Interviewer: The target is an M48 family metallopeptidase from an unclassified Pseudoalteromonas: MLRNLAPDVPMDYQITYSGKRSTVAIIVKRQQLLVKAPTGTCERFIAEFVASKRDWISKQLDRQGELYRLKSRPLDDGTLSLFGRSVPVVIKGAKASSVRLQDNSIELCISARVRHQQEKAKELLLAFMAEELARFIYMRLDYWQSRMGVKAVDIKVRVYKRRWGSCDRRHRLTFNTLLAGAPTWVIDYVLVHELAHIRYMDHGPRFWHLVNQHCAQTQEAKAWLREQGTSLELAF

The starting design is a 76-residue minibinder: MKLSKEEFIREFKEAIETILREAVEDIKELSADGEPSDYNFLYTASFGGKTLQMELAYDPETEELTISDIRLREDN

Co-folded model of the target and the binder:
């Protein structure tokens, strides 16, 4: 049931009732506003509750819209940032699905048998980015480990939402697949940063001294990631 | 109504657990038919004359659920 009972709220909302729930929830999804409530909840209470949260609702709608607009859309744009360079992405049909870099283009071959073509394209592109990032990291790893006097136990690459890398207590490093889009000097910074955690787990003065000792562009890399990091995120 | 310290802690924990359980079910339901998207949630639950309010965010690509705010208010 769509309702516009709160003139201070910028949009209509749907209410769903359930006998199995005990909470009232406001959910913001894809510029849609949903309310879930226990069966028997007074509609006036729901309307007053939604109205009382109008600033929160507007903030979430604005944030979601801004984040979507700022993300890269490689399948729509026909390009992907790889190591700071814009690289064309071409989709082709083939007997088997694959991805490769050919003549400065990323070729996504997708089998006609695949039911969800765009989901497969996303999967192939992310796998390609992870392979390229891992190759770069392994190419640089011995140099940085030797210079810094540290040794990582293991290297993994996976998608993170809120971080570019991590180091655990057993000195296993993980890097965000999406970092493959960044310039190589930024990736080097992240690698130095995570390797420094082998010595110092917190971000105290000794940690930053070690990072700055080996990375002259620390402040520039931090600024780049803060200002441009959203452009590395992908929307499909 | 007044709660002892132990009763408050128990009921507070139960309210949080209920919100989180229901959030997981809501995520499953919302994700079943649609393309993945970020979800932002605001839950409210009552206990002991108080209202617990929790803000949650879900990232469907990492499958992480984040608690971004918890507030407790008296019912007036």
């Amino acid at each position: 049931m769509l309702r516009n009972l709160a003139p201070d709220v910028p949009m209509d909302y749907q209410i769903t009732y359930s006998g199995k729930r005990s909470t009232v929830a406001i959910i913001v999804k894809r510029q849609q506003l949903l309310v879930k409530a226990p069966t028997g909840t007074c509609e006036r209470f729901i309307a007053e509750f939604v109205a009382s949260k109008r600033d929160w609702i507007s903030k979430q709608l604005d944030r979601q819209g801004e984040l979507y607009r700022l993300k890269s859309r490689p399948l729509d744009d026909g390009t992907l940032s790889l190591f700071g360079r814009s690289v064309p992405v071409v989709i082709k049909g083939a007997k088997a699905s694959s991805v490769r870099l050919q003549d400065n283009s990323i070729e996504l071959c997708i089998s006609a048998r695949v039911r969800h073509q765009q989901e497969k394209a996303k999967e192939l592109l992310l796998a390609f980015m992870a392979e390229e990032l891992a190759r770069f990291i392994y190419m640089r790893l011995d140099y940085w480990q030797s210079r810094m006097g540290v040794k990582a136990v293991d290297i993994k690459v996976r998608v993170y939402k809120r971080r570019w890398g991590s180091c655990d207590r057993r000195h296993r490093l993980t890097f965000n697949t999406l970092l493959a889009g960044a310039p190589t000097w930024v990736i080097d910074y992240v690698l130095v940063h995570e390797l420094a955690h082998i010595r110092y787990m917190d971000h105290g003065p000794r940690f930053w001294h070690l990072v700055n000792q080996h990375c002259a562009q620390t402040q520039e890399a931090k600024a780049w990631l803060r200002e441009q990091g959203t452009s590395l995120e992908l929307a499909f | 109504m007044k709660l002892s310290k132990e009763e408050f802690i128990r009921e507070f924990k139960e309210a949080i657990e209920t919100i989180l359980r229901e959030a997981v079910e809501d995520i499953k339901e919302l994700s079943a038919d649609g393309e993945p998207s970020d979800y932002n949630f605001l839950y409210t639950a009552s206990f002991g004359g108080k209202t617990l309010q929790m803000e949650l965010a879900y990232d469907p690509e990492t499958e992480e659920l984040t608690i971004s705010d918890i507030r407790l208010r008296e019912d007036n």

Where do they meet?

Designer: The binder's first strand pairs with the target's backbone at Val24, Ile26 and Val28, next to a target helix bearing Phe49 and Trp56. The binder's first helix presents acidic side chains to target Arg21 and Lys36. All structures and outcomes here are computed predictions, not measurements.

Interviewer: Does mutating binder serine 68 to glutamate undermine what the start does well?

Designer: No, it is predicted to build on it. Serine, on the third strand, has no stable partner, whereas the longer, negative glutamate forms a salt bridge with target Arg63. Glu68 is kept.

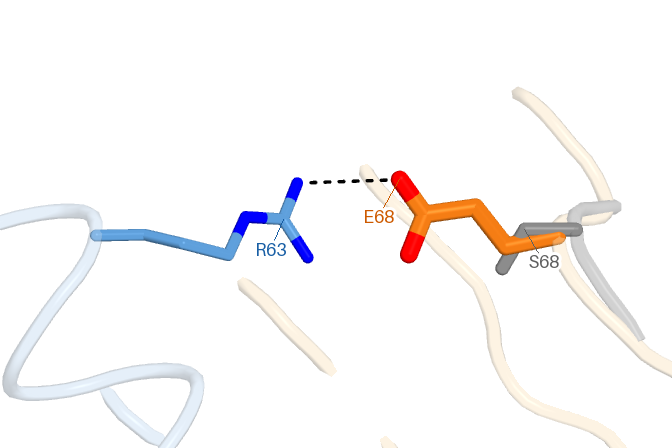
Serine 68 to glutamate beside target Arg63, with the old side chain gray, the new one orange and target residues blue. These views use one predicted model apiece and draw its polar contacts as dashes; the discussion ignores those that don't recur across predictions.

Interviewer: Does aspartate 26 to tryptophan, with threonine 44 to serine, strengthen or weaken the complex?

Designer: It weakens the predicted complex greatly, so neither stays. On the helix, Trp26 lies against target Ala25, Ile27 and Lys36 but gives up salt bridges to Arg21 and Lys36. Binder Ser44 retains threonine's strand contacts. That points to position 26, though neither mutation is tested alone.

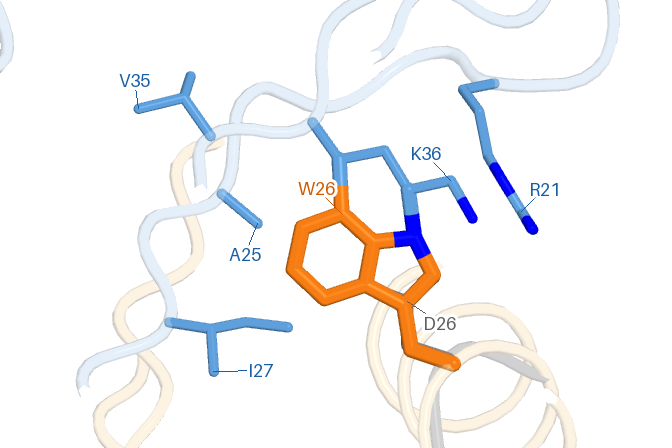
Aspartate 26 to tryptophan, with target Arg21, Ala25, Ile27 and Lys36.

Interviewer: What's the likely effect of aspartate 38 to tyrosine plus glutamate 61 to arginine?

Designer: A predicted gain in binding. Both original loop residues only graze the target. Tyr38 now rests on target Leu67, while Arg61 meets target Trp164 and pairs with Glu233, despite the target's positive Arg162 nearby. Either could be responsible, and both carry forward.

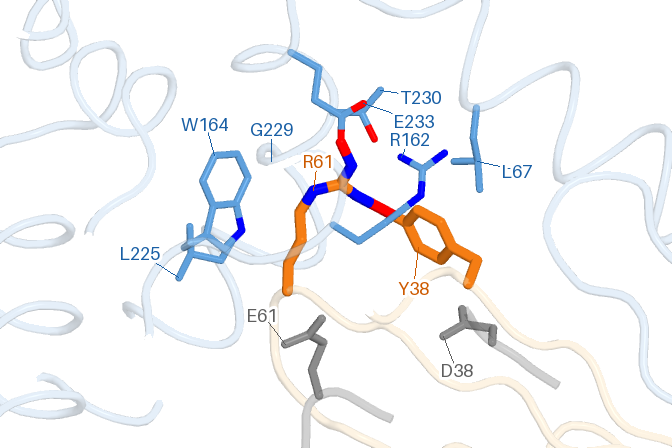
Aspartate 38 to tyrosine and glutamate 61 to arginine, with target Leu67, Arg162, Trp164 and Glu233.

Interviewer: Do proline 36 to tryptophan and leucine 42 to glycine undermine the best design so far?

Designer: Yes, predicted binding falls, and both are dropped. Trp36 spreads across the target loop from Lys161 to Trp164, which proline only brushes. Gly42 keeps the strand pairing but loses leucine's packing against target Phe49, Lys53 and Trp56, a loss that may outweigh the new contacts.

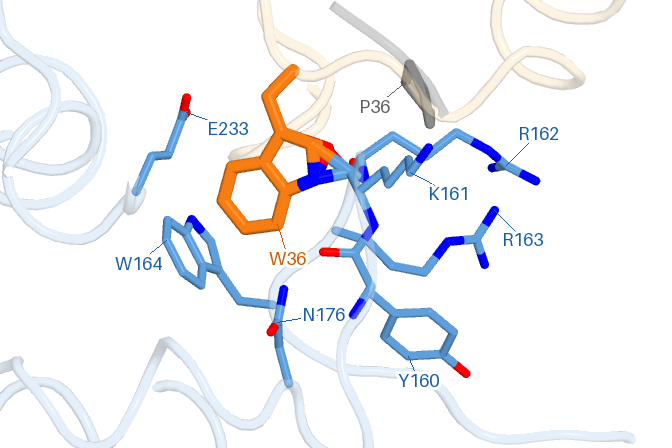
Proline 36 to tryptophan, with target Lys161, Arg162, Arg163 and Trp164.

Interviewer: Is the complex stronger or weaker with aspartate 26 to valine and leucine 30 to tyrosine?

Designer: Weaker in the prediction, so neither is kept. Val26 touches target Ile27 but forfeits both salt bridges, and Tyr30 trades target Ile27 for Lys29 and Leu34. Binder Glu22 also loses hydrogen bonds. Both trials removing Asp26 fare worse, suggesting its charge matters.

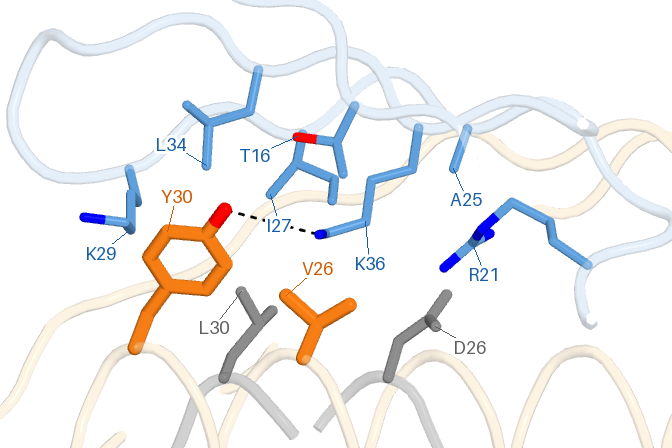
Aspartate 26 to valine and leucine 30 to tyrosine, with target Arg21, Ile27, Lys29, Leu34 and Lys36.

Interviewer: What should we expect from threonine 44 to isoleucine with glutamate 68 to leucine?

Designer: No real change in predicted binding. Ile44 adds hydrophobic contact with target Val24 and Phe45, while Leu68 loses the bridge to target Arg63. The effects may cancel, and neither mutation stays.

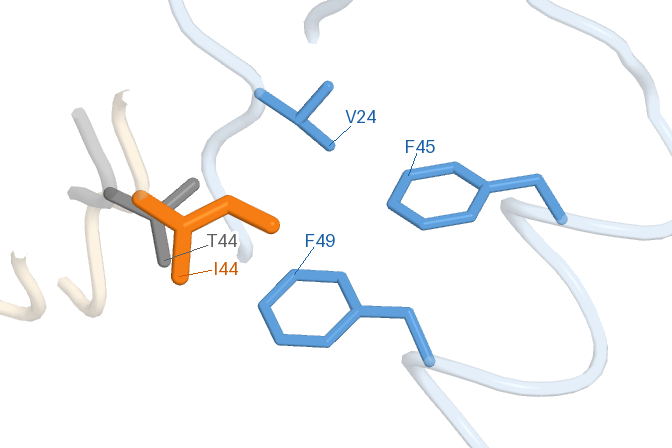
Threonine 44 to isoleucine, with target Val24, Phe45 and Phe49.

Interviewer: Do tyrosine 39 to methionine and alanine 45 to isoleucine undercut the design?

Designer: No, they are predicted to improve it, and both carry forward. On the first strand, Met39 lies against target Lys29 as tyrosine does. Ile45 reaches target Ser22 and Thr23, where alanine makes little contact. That added packing is a plausible cause, but the trial doesn't isolate it.

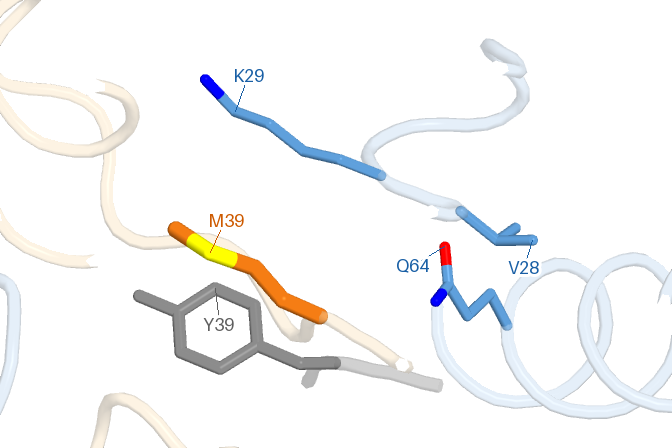
Tyrosine 39 to methionine, with target Val28, Lys29 and Gln64.

Interviewer: Does glutamate 55 to tryptophan strengthen or weaken the complex?

Designer: Neither, as modelled. On the second strand, glutamate both touches and hydrogen-bonds to target Trp56. Tryptophan keeps only the packing, with no evident benefit from its bulk. Glu55 remains.

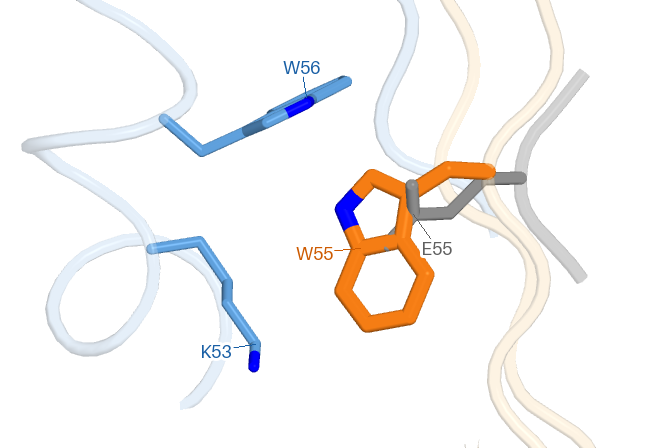
Glutamate 55 to tryptophan, with target Lys53 and Trp56.

Interviewer: What's the likely effect of glutamate 35 to aspartate and tyrosine 43 to threonine?

Designer: Predicted binding holds level. Asp35 swaps packing and a backbone hydrogen bond with target Arg30 for a salt bridge. Thr43 still touches target Thr23 and Ala25, so the ring seems dispensable. Neither is adopted.

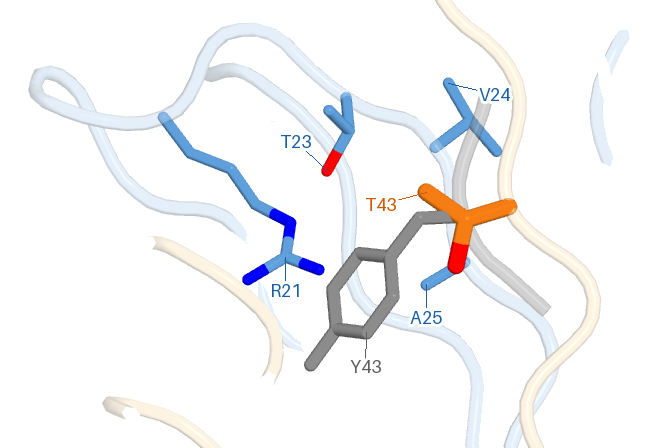
Tyrosine 43 to threonine, with target Thr23 and Ala25.

Interviewer: Do glutamate 22 to lysine and glutamate 35 to threonine undermine the interface?

Designer: No, it is predicted to keep pace, though neither is retained. Lys22 loses the salt bridge to target Arg21 and hydrogen bonds to Ser22 and Thr23, bonding instead to the target's Lys20 backbone. Thr35 nearly lets go of target Arg30. The contacts don't explain why this costs so little.

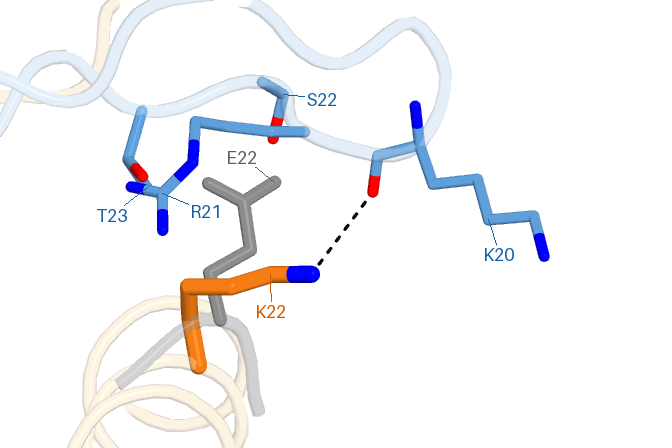
Glutamate 22 to lysine, with target Lys20, Arg21, Ser22 and Thr23.

Interviewer: Does proline 36 to glutamate tighten or loosen the complex?

Designer: The prediction shows neither. Both residues lean on target Arg162, and glutamate forms no salt bridge despite that loop's positive charge. Pro36 stays.

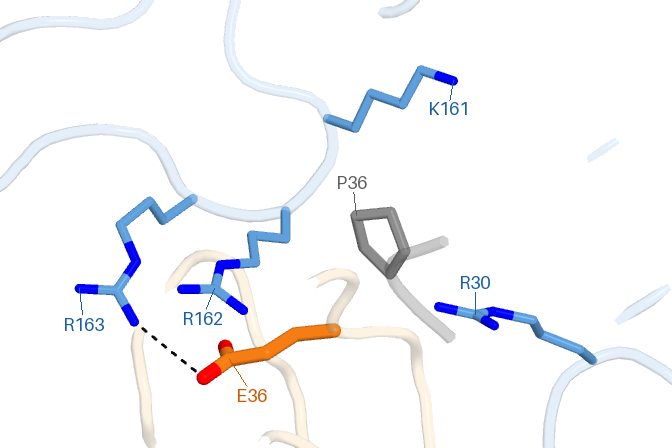
Proline 36 to glutamate, with target Arg30, Lys161, Arg162 and Arg163.

Interviewer: What is tyrosine 43 to alanine likely to do?

Designer: Little to predicted binding. Alanine keeps contact with target Ala25 and loses Thr23, again suggesting this strand position needs no large side chain. With no gain, Tyr43 stays.

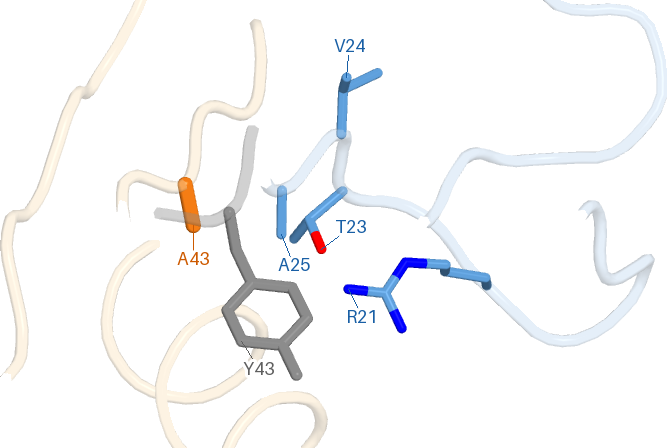
Tyrosine 43 to alanine, with target Thr23 and Ala25.

Interviewer: Do threonine 18 to isoleucine and asparagine 40 to serine set back the best design so far?

Designer: No, the variant is predicted to match it, without replacing it. Helix position 18 remains at the fringe of the site. Ser40, small and polar like asparagine, preserves backbone pairing with target Val28 and hydrogen bonds to Gln60 and Gln64.

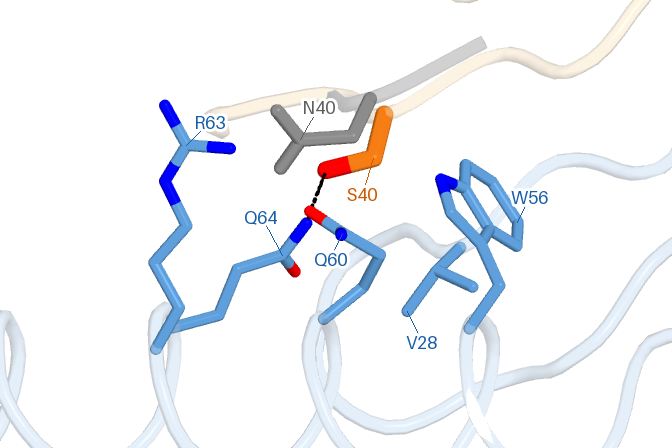
Asparagine 40 to serine, with target Val28, Trp56, Gln60 and Gln64.

Interviewer: Does serine 37 to isoleucine strengthen or weaken the complex?

Designer: Neither, by prediction. Both loop residues sit against target Lys29 and Arg30, charged neighbours that may offer little reward for a greasier side chain. Ser37 remains.

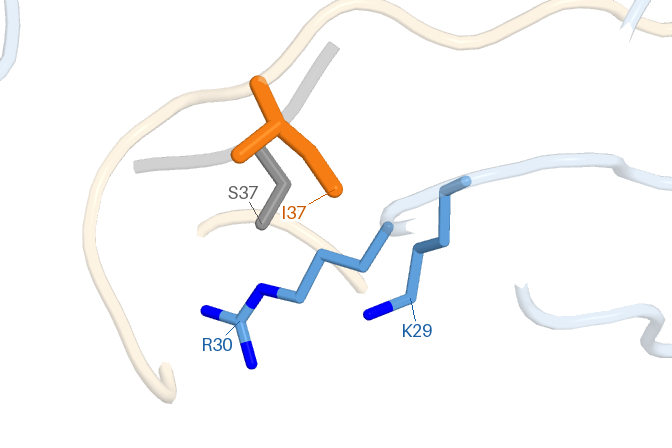
Serine 37 to isoleucine, with target Lys29 and Arg30.

Interviewer: What's the likely effect of asparagine 40 to phenylalanine with isoleucine 45 to leucine?

Designer: About the same predicted binding, in a shifted pose. Position 40 now pairs with target Ile26 instead of Val28, and its ring meets target Phe49, Lys53 and Trp56. Leu45 has no lasting contact, and binder Tyr38 leaves target Leu67. The new packing may offset the losses. Neither mutation is kept.

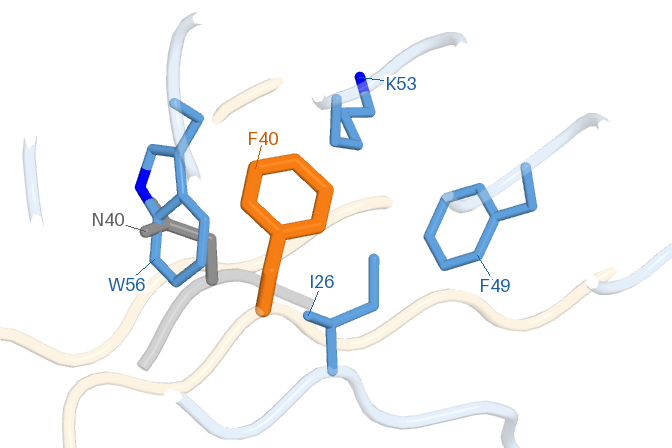
Asparagine 40 to phenylalanine, with target Ile26, Phe49, Lys53 and Trp56.

Interviewer: Do threonine 44 to methionine and arginine 61 to glutamate undermine the design?

Designer: No, it holds its ground in the prediction. Met44 adds contact with target Phe45, while Glu61 leaves target Trp164 and sits by the target's similarly charged Glu233. Packing may balance repulsion, and neither carries forward.

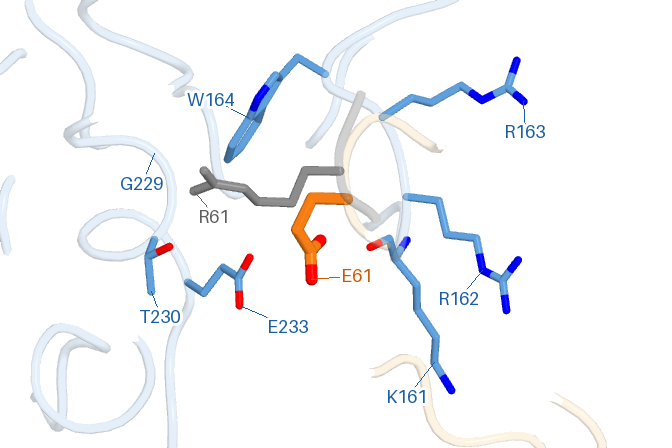
Arginine 61 to glutamate, with target Arg162, Trp164 and Glu233.

Interviewer: Is the complex stronger or weaker with glycine 34 to aspartate and tyrosine 43 to valine?

Designer: It is predicted to be much the same, so both are set aside. Asp34 makes salt bridges to target Lys29 and Arg30 that glycine cannot, and Val43 keeps tyrosine's partners. Bridges from a loop may add little because water competes for the charges.

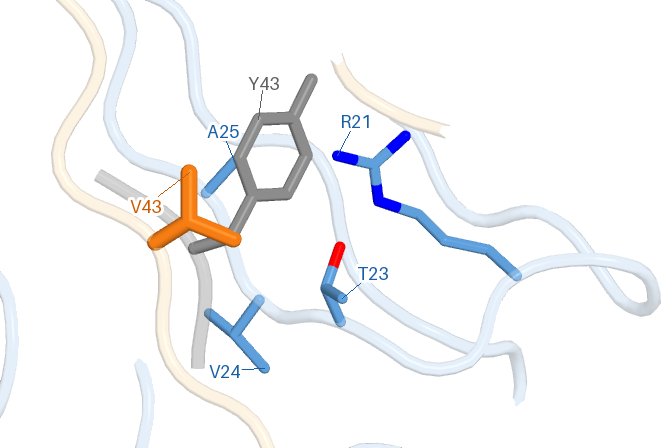
Tyrosine 43 to valine, with target Thr23 and Ala25.

Interviewer: What should we expect from glutamate 22 to tyrosine and tyrosine 38 to valine?

Designer: A predicted loss in binding, so neither stays. Tyr22 still touches target Arg21 but cannot form the salt bridge. The shorter Val38 loses packing against target Gln64 and Leu67 and a hydrogen bond to Thr230. Since lysine is tolerated at binder position 22, losing Tyr38 seems the likelier cause, though that is unproven.

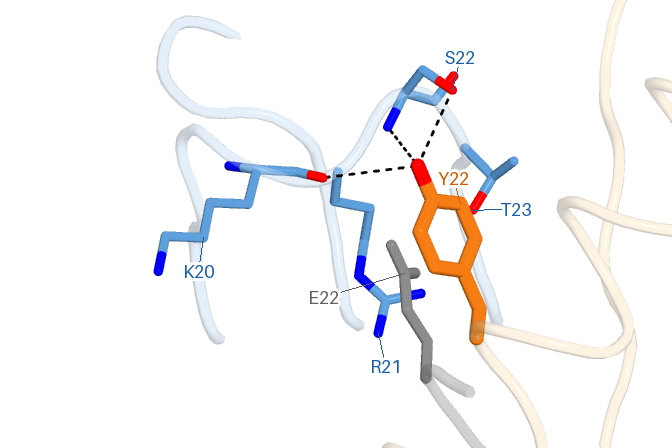
Glutamate 22 to tyrosine, with target Arg21, Ser22 and Thr23.

Interviewer: Which design ranks best overall?

Designer: The one carrying Tyr38, Met39, Ile45, Arg61 and Glu68. It has a confidently modelled interface and is predicted to bind far better than the start: MKLSKEEFIREFKEAIETILREAVEDIKELSADGEPSYMNFLYTISFGGKTLQMELAYDPRTEELTIEDIRLREDN

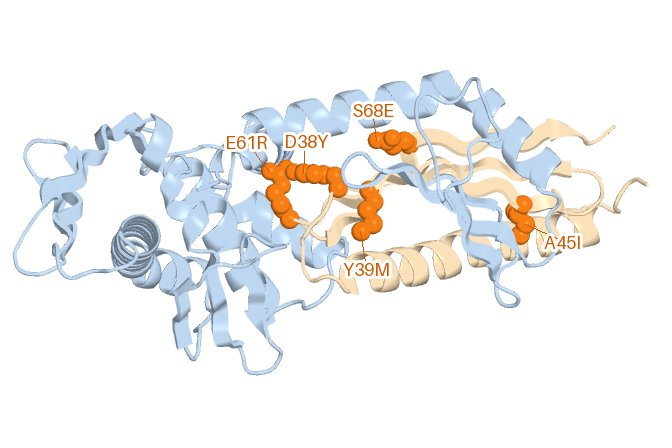
The whole final complex, with the target pale blue, the binder pale orange and side chains that differ from the start as orange spheres.

Interviewer: What does this target want from a binder?

Designer: The predictions favor a strand paired to the target through binder positions 40, 42 and 44. In this pose, that goes with a small polar residue at 40, leucine at 42 against target Phe49 and Trp56, and isoleucine at 45. They also favor acidic residues at 26, facing target Arg21 and Lys36, and at 68, facing target Arg63. In the binder's loops, they favor Tyr38 and Arg61 together, reaching target Leu67 and Trp164.

Binder positions 36, 37, 43 and 55 tolerate the substitutions tried. The changes to avoid, each seen only alongside another mutation, are making Asp26 hydrophobic, stripping Leu42 to glycine and shrinking Tyr38.